# Replacements in a minibinder against homogentisate 1,2-dioxygenase

The target is a Hephaestia protein annotated as homogentisate 1,2-dioxygenase, possibly just one domain of it.

Target sequence: MLSLLLPLLLAQAAAAPASAPVLACDKPAALPAAFAGWRSPGRVPAIGKAFLVEARDPATVRGLAVTAVSRPGRAALVPIEIATAGTYRVALSEGAWVDMVQSGTPLPSVAHGHGPRCSGIHKIVDFRLAPGRYALQLSAMQTPQVRVLIARG

Starting 85-residue minibinder: MIDLEEVKKSGKAYIPESEAKKLVKYLKKKGLLDDNQIKQLKENMKDLDDPEKLQIVINVLKRFKVKYKVEKDSEGKYRFYFILD

Structure prediction before any mutation:
Amino acid sequence: MLSLLLPLLLAQAAAAPASAPVLACDKPAALPAAFAGWRSPGRVPAIGKAFLVEARDPATVRGLAVTAVSRPGRAALVPIEIATAGTYRVALSEGAWVDMVQSGTPLPSVAHGHGPRCSGIHKIVDFRLAPGRYALQLSAMQTPQVRVLIARG
Amino acid sequence: MIDLEEVKKSGKAYIPESEAKKLVKYLKKKGLLDDNQIKQLKENMKDLDDPEKLQIVINVLKRFKVKYKVEKDSEGKYRFYFILD
């Protein structure tokens, strides 16, 4: 009996799309192929594999751009090597500001949005990258640890 | 107290060159930013008509608890001064 959903006097911050009932996350969502490894994070940063990133006091993180230092909260900087040009999708489990930095300069993203419902992906930010050395910069991190996956997509 | 959101929307904010030099000297002396971060901050301080750049500067001031004063000058522009110890 779902009568409580329709006659409720409560305003909900978010509603289910397309007349679907409000869904609890009873089952893990299907993931896009690029994110197949999302649920199996490792300890070592790598393209195509999920990994865990610890939030640190910005004063202890060498090489942060001034944009990251300027934001309140904790930060992280992860060296990333890109071998193949393309659009790279950076998926995060929790809220943070995401920059891809090359030679100290944050690059503009080409898209951003949230992950599929019930996927555990909170945010996806896309960057067009040429081959080279980059750093994934996280700032204003909202949790002590964030799962990350960087996938060419 | 002047509303910083109004200052950002105005597109008429600036830091006098002498004040910018004082801030940079202070931050370097205290070891609060490295040389690359100082370079980036200097570039942002040159263009405070851009609200994003103004916000970056304000965030640096707040992060390092730098006291500042903002006043409207006779031309209607918002001028920043720093109170440095």

The site comprises short helices and loops between target P58 and S70, plus G104, and faces binder helices 3 and 4. All structures and binding outcomes here come from computation, not measurement. Each trial alters the template, meaning the best binder so far. Residues belong to the binder unless marked as the target's.

## Trial 1: Q40→Y and R63→E

Q40, in helix 3, rests against target A65 and V66 and hydrogen-bonds to the backbone of target V66 and G104. R63, in helix 4, grazes target P58, A59, V69 and R71. Do tyrosine and glutamate improve this binder?

Prediction: It appears not; binding worsens. No reliable bound arrangement emerges, so new contacts are unknown and the template stays. Tyrosine probably cannot reproduce the amide's hydrogen bonds.

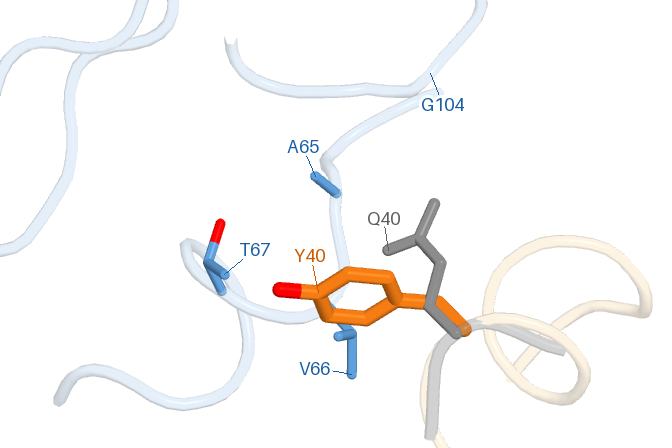
Q40→Y overlaid on the template's pose near target A65, V66 and G104, with the old side chain gray, the new orange and target residues blue. Here and below, any dashes link polar atoms that lie close in one sampled model; some don't hold up in repeat predictions, and the text doesn't count them.

## Trial 2: Q37→E and L41→A

In helix 3, Q37 hydrogen-bonds to target L64's backbone and leans on target V66, which L41 brushes. Is this variant worth synthesizing for tighter binding?

Prediction: No, it probably binds worse. Its placement is uncertain. Glutamate cannot donate a hydrogen bond as glutamine can, and alanine offers less nonpolar surface; either might matter.

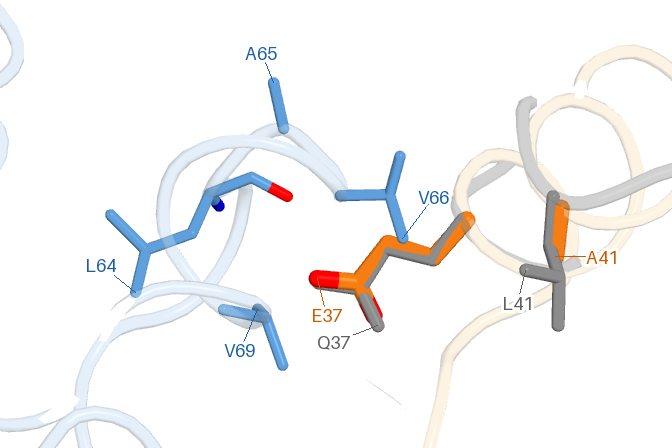
Q37→E and L41→A overlaid near target L64 and V66.

## Trial 3: N36→R and R63→I

N36, in helix 3, just reaches target G104, while R63 skims the patch around target P58. Are arginine and isoleucine here affinity-enhancing, affinity-reducing or neutral?

Prediction: Affinity-reducing. The variant finds no convincing position. A long arginine might crowd the target's G104 loop, but the two effects cannot be separated.

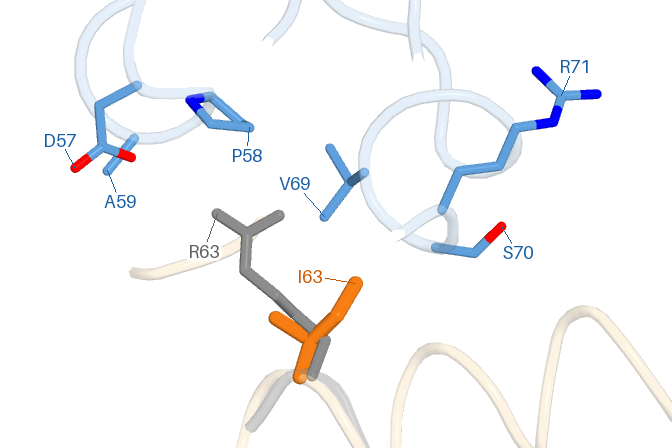
R63→I overlaid near target P58, A59 and V69.

## Trial 4: N36→T and Q40→T

N36 lies at the edge of target G104, whose backbone Q40 bonds to. Would two threonines count as affinity-maturing?

Prediction: No, they erode affinity. The modelled complex is unreliable, but threonine may be too short to bridge target V66 and G104 as Q40 does.

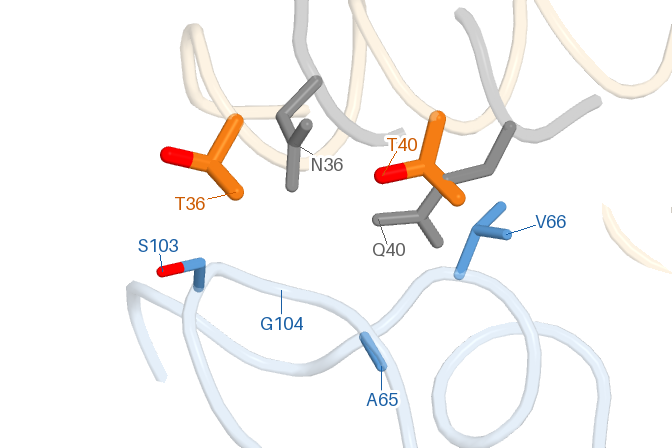
Q40→T and N36→T beside target A65, V66 and G104.

## Trial 5: L33→D and Q40→R

Loop residue L33 lightly touches target V69, and Q40 bonds to the target's backbone. What is the verdict on charging both positions?

Prediction: Unfavourable, with weaker binding. No dependable contacts can be read. Aspartate plausibly suits a valine neighbour poorly, and arginine's side chain cannot accept hydrogen bonds as glutamine's can.

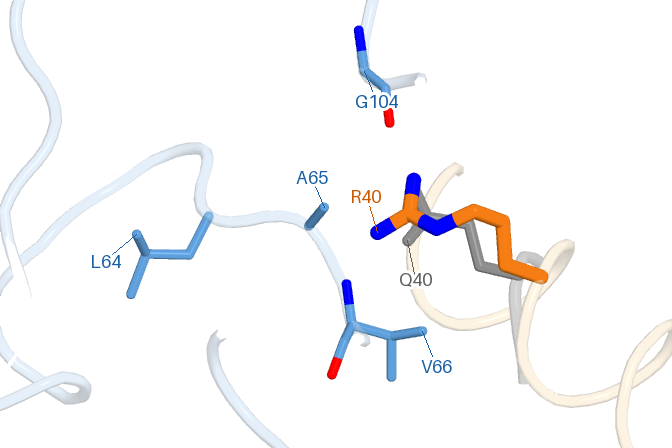
Q40→R overlaid near target A65, V66 and G104.

## Trial 6: Q40→Y and N59→T

Q40 links target V66 and G104. N59, in helix 4, sits against target S70 and hydrogen-bonds to its backbone. With tyrosine and threonine, is binding tighter, looser or the same?

Prediction: Looser. The docking is unresolved, perhaps because both helices lose a backbone anchor at once.

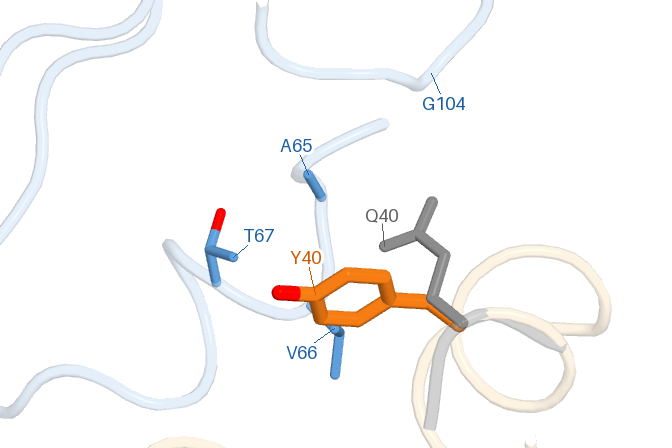
Q40→Y overlaid near target V66, T67 and G104.

## Trial 7: Q37→A and N59→T

Q37 and N59 bond to the target's backbone at L64 and S70, respectively. Is the binder improved by alanine and threonine?

Prediction: Apparently not; binding weakens. No trustworthy complex results. Alanine's side chain cannot hydrogen-bond, and threonine's hydroxyl may fall short of where the amide reaches.

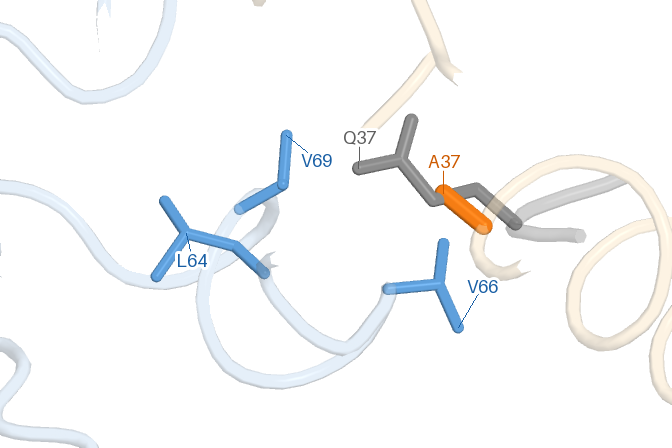
Q37→A beside target L64, V66 and V69.

## Trial 8: L41→H and R63→W

L41 makes glancing contact with target V66, as R63 does around target P58 and V69. Is a variant with rings at both positions worth making for a tighter grip?

Prediction: No, it likely binds more weakly. Its orientation is unclear. Histidine may be too polar beside valine, or tryptophan too bulky for the patch.

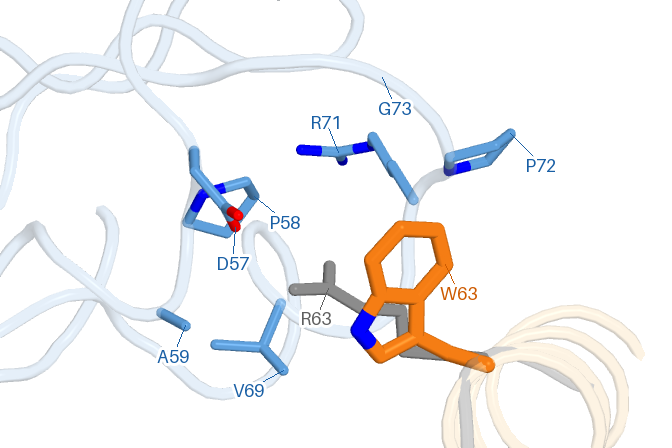
R63→W overlaid near target P58, A59, V69 and R71.

## Trial 9: Q40→K and R63→M

Q40 holds the target's backbone at V66 and G104, whereas R63 hardly engages. How would you categorise the effect of lysine and methionine on affinity?

Prediction: Affinity-reducing. No clear binding mode appears. Losing the Q40 amide could suffice, so this says little about methionine.

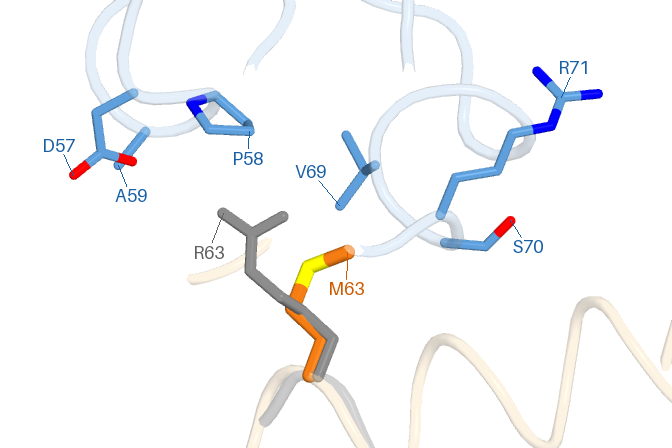
R63→M overlaid near target P58, A59 and V69.

## Trial 10: I56→Y and V60→T

In helix 4, I56 and V60 both brush target V66 and S70, and I56 also grazes target T67. Would tyrosine and threonine mature affinity?

Prediction: No, affinity declines. The fit is uncertain, though added bulk at 56 or polarity at 60 could disturb this nonpolar face.

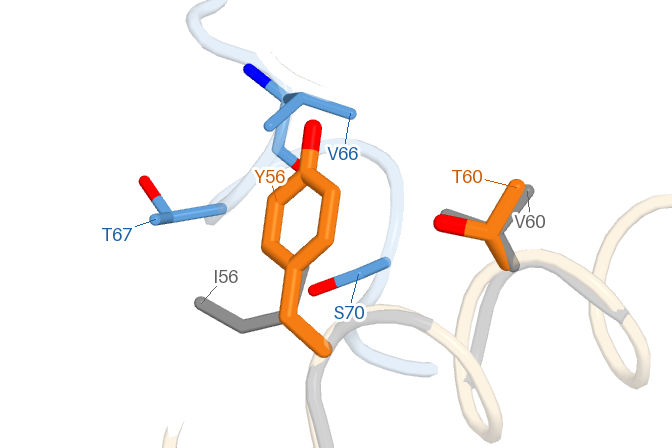
I56→Y and V60→T overlaid near target V66, T67 and S70.

## Trial 11: N44→E and F64→N

N44, in helix 3, scarcely meets target V66, while F64, in helix 4, presses against target V69. What is the verdict on glutamate and asparagine?

Prediction: Unfavourable; binding weakens. The binder cannot be placed reliably. A small amide probably fails to cover target V69 as the aromatic ring does.

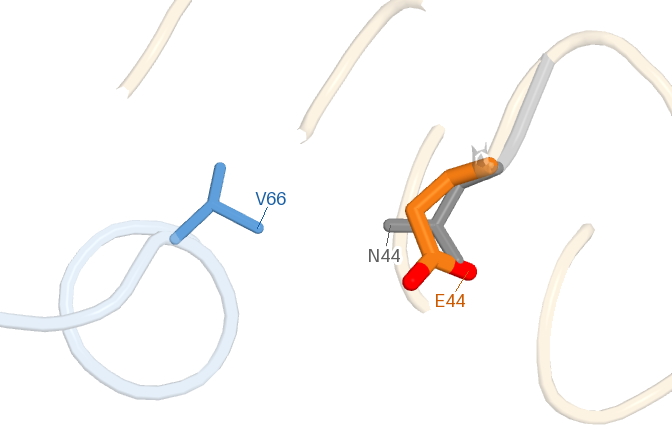
N44→E overlaid near target V66.

## Trial 12: I56→W and N59→T

I56 sits loosely by target V66, T67 and S70, and N59 bonds to target S70's backbone. Do tryptophan and threonine leave binding tighter, looser or the same?

Prediction: Looser. The bound geometry is doubtful. Every pairing with N59→T has fared worse, which suggests, without isolating it, that the amide matters.

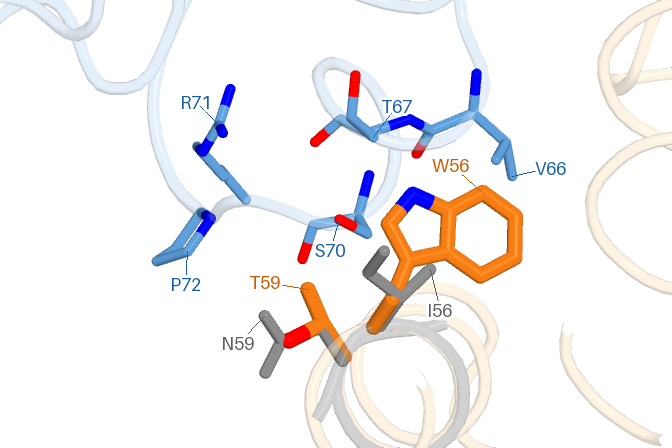
I56→W and N59→T overlaid near target V66, T67 and S70.

## Trial 13: I56→K and F64→N

I56 skirts target V66, T67 and S70, and F64 covers target V69. Do lysine and asparagine improve the binder?

Prediction: It seems not; binding worsens. No credible arrangement forms, possibly because helix 4 loses hydrophobic surface needed for docking or folding.

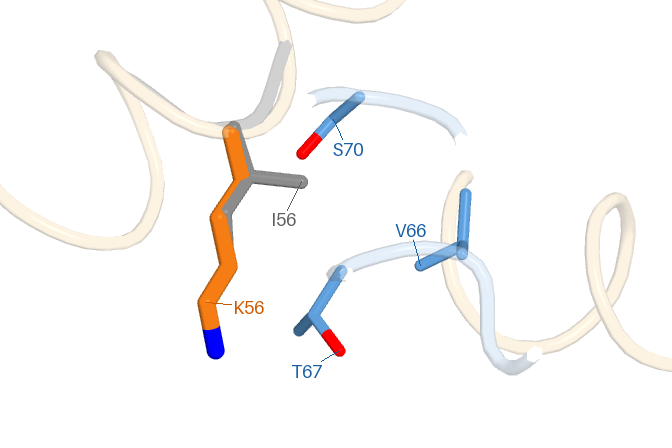
I56→K overlaid near target V66, T67 and S70.

## Trial 14: D34→K and R63→V

Loop residue D34 has no lasting target contact, and R63 only grazes target P58, A59, V69 and R71. Is this variant worth synthesizing for tighter binding?

Prediction: Yes, likely so; the gain is large, and it becomes the template. V63 nestles against target P58, A59 and V69, and K34 lies against target R62. Elsewhere, G31's backbone hydrogen-bonds to target R62, Q37 meets target G63, and V60 meets target V69.

Compact valine plausibly suits this nonpolar patch better than long, charged arginine, although both replacements could contribute. Similar isoleucine fares worse in trial 3, which might reflect its extra carbon or its partner, N36→R.

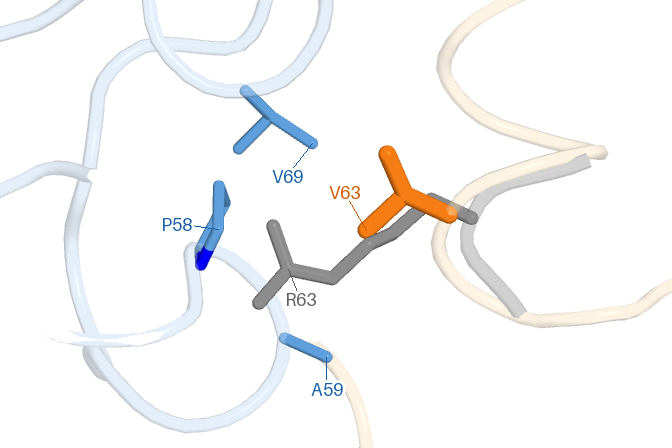
R63→V beside target P58, A59 and V69, with the old binder laid onto the new pose.

## Trial 15: V24→F and R79→K

Neither V24, in helix 2, nor R79, in strand 2, consistently touches the target. Are phenylalanine and lysine affinity-enhancing, affinity-reducing or neutral?

Prediction: Affinity-enhancing, and both join the template. Neither new residue engages the target, but L41 settles against target V66 while K34 eases away from target R62. The contacts do not explain the gain; a shift within the binder's fold is possible.

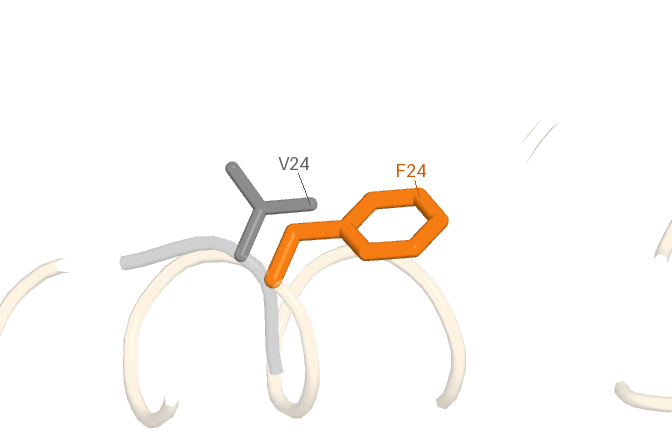
V24→F, with no target residue close enough to draw.

## Trial 16: M1→G and K34→D

M1, at the binder's terminus, makes no steady contact, and K34 now only brushes target R62. Would glycine and the original aspartate be affinity-maturing?

Prediction: Yes, affinity matures, and the template takes both. G1 stays clear, and D34 grazes target G63. Negative charge may suit the neighbourhood of target R62, though no salt bridge appears. K34 thus looks dispensable, pointing to V63 as the likelier source of trial 14's gain.

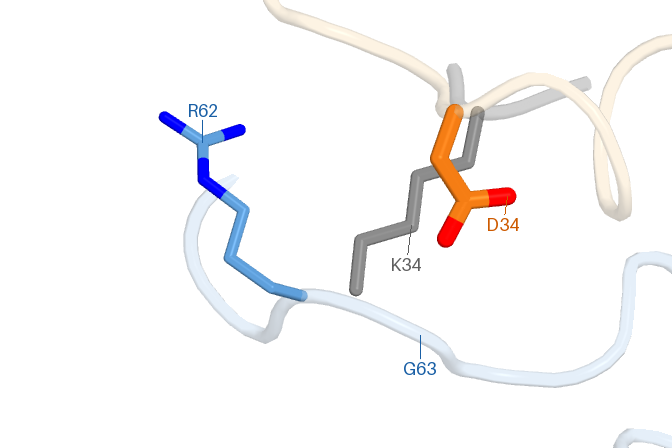
K34→D beside target R62 and G63.

## Trial 17: Q37→L and L41→P

Q37 now rests on target G63 and still bonds to target L64's backbone, while L41 again touches target V66 only lightly. What is the verdict on leucine and proline?

Prediction: Strongly unfavourable, with far weaker binding, so the template stays. No dependable complex emerges. Leucine cannot make the side-chain hydrogen bond, and proline probably distorts helix 3, which also carries Q40.

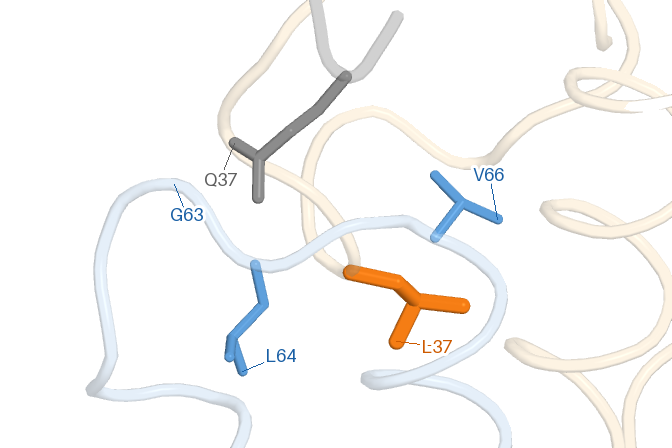
Q37→L overlaid near target G63, L64 and V66.

## The resulting design

The best design comes from trial 16. It carries M1→G, V24→F, R63→V and R79→K, has a confidently modelled interface, and is predicted to bind far better than the start.

Final sequence: GIDLEEVKKSGKAYIPESEAKKLFKYLKKKGLLDDNQIKQLKENMKDLDDPEKLQIVINVLKVFKVKYKVEKDSEGKYKFYFILD

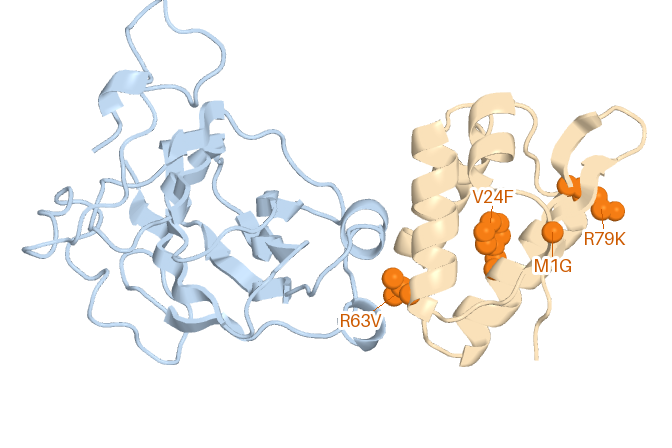
The final complex, with the target pale blue, the binder pale orange and side chains that differ from the start as orange spheres.

## What this target wants

The predictions favor amides that reach the target's backbone: Q37 to target L64, Q40 to target V66 and G104, and N59 to target S70. G31's backbone adds a bond to target R62. They also favor nonpolar cover, with compact V63 on target P58, A59 and V69, aromatic F64 on target A59 and V69, and I56 and V60 against target S70.

They disfavor replacing those amides, adding polarity or large rings to the nonpolar face, and putting proline in helix 3. Because replacements always come in pairs here, each single-position preference remains an inference.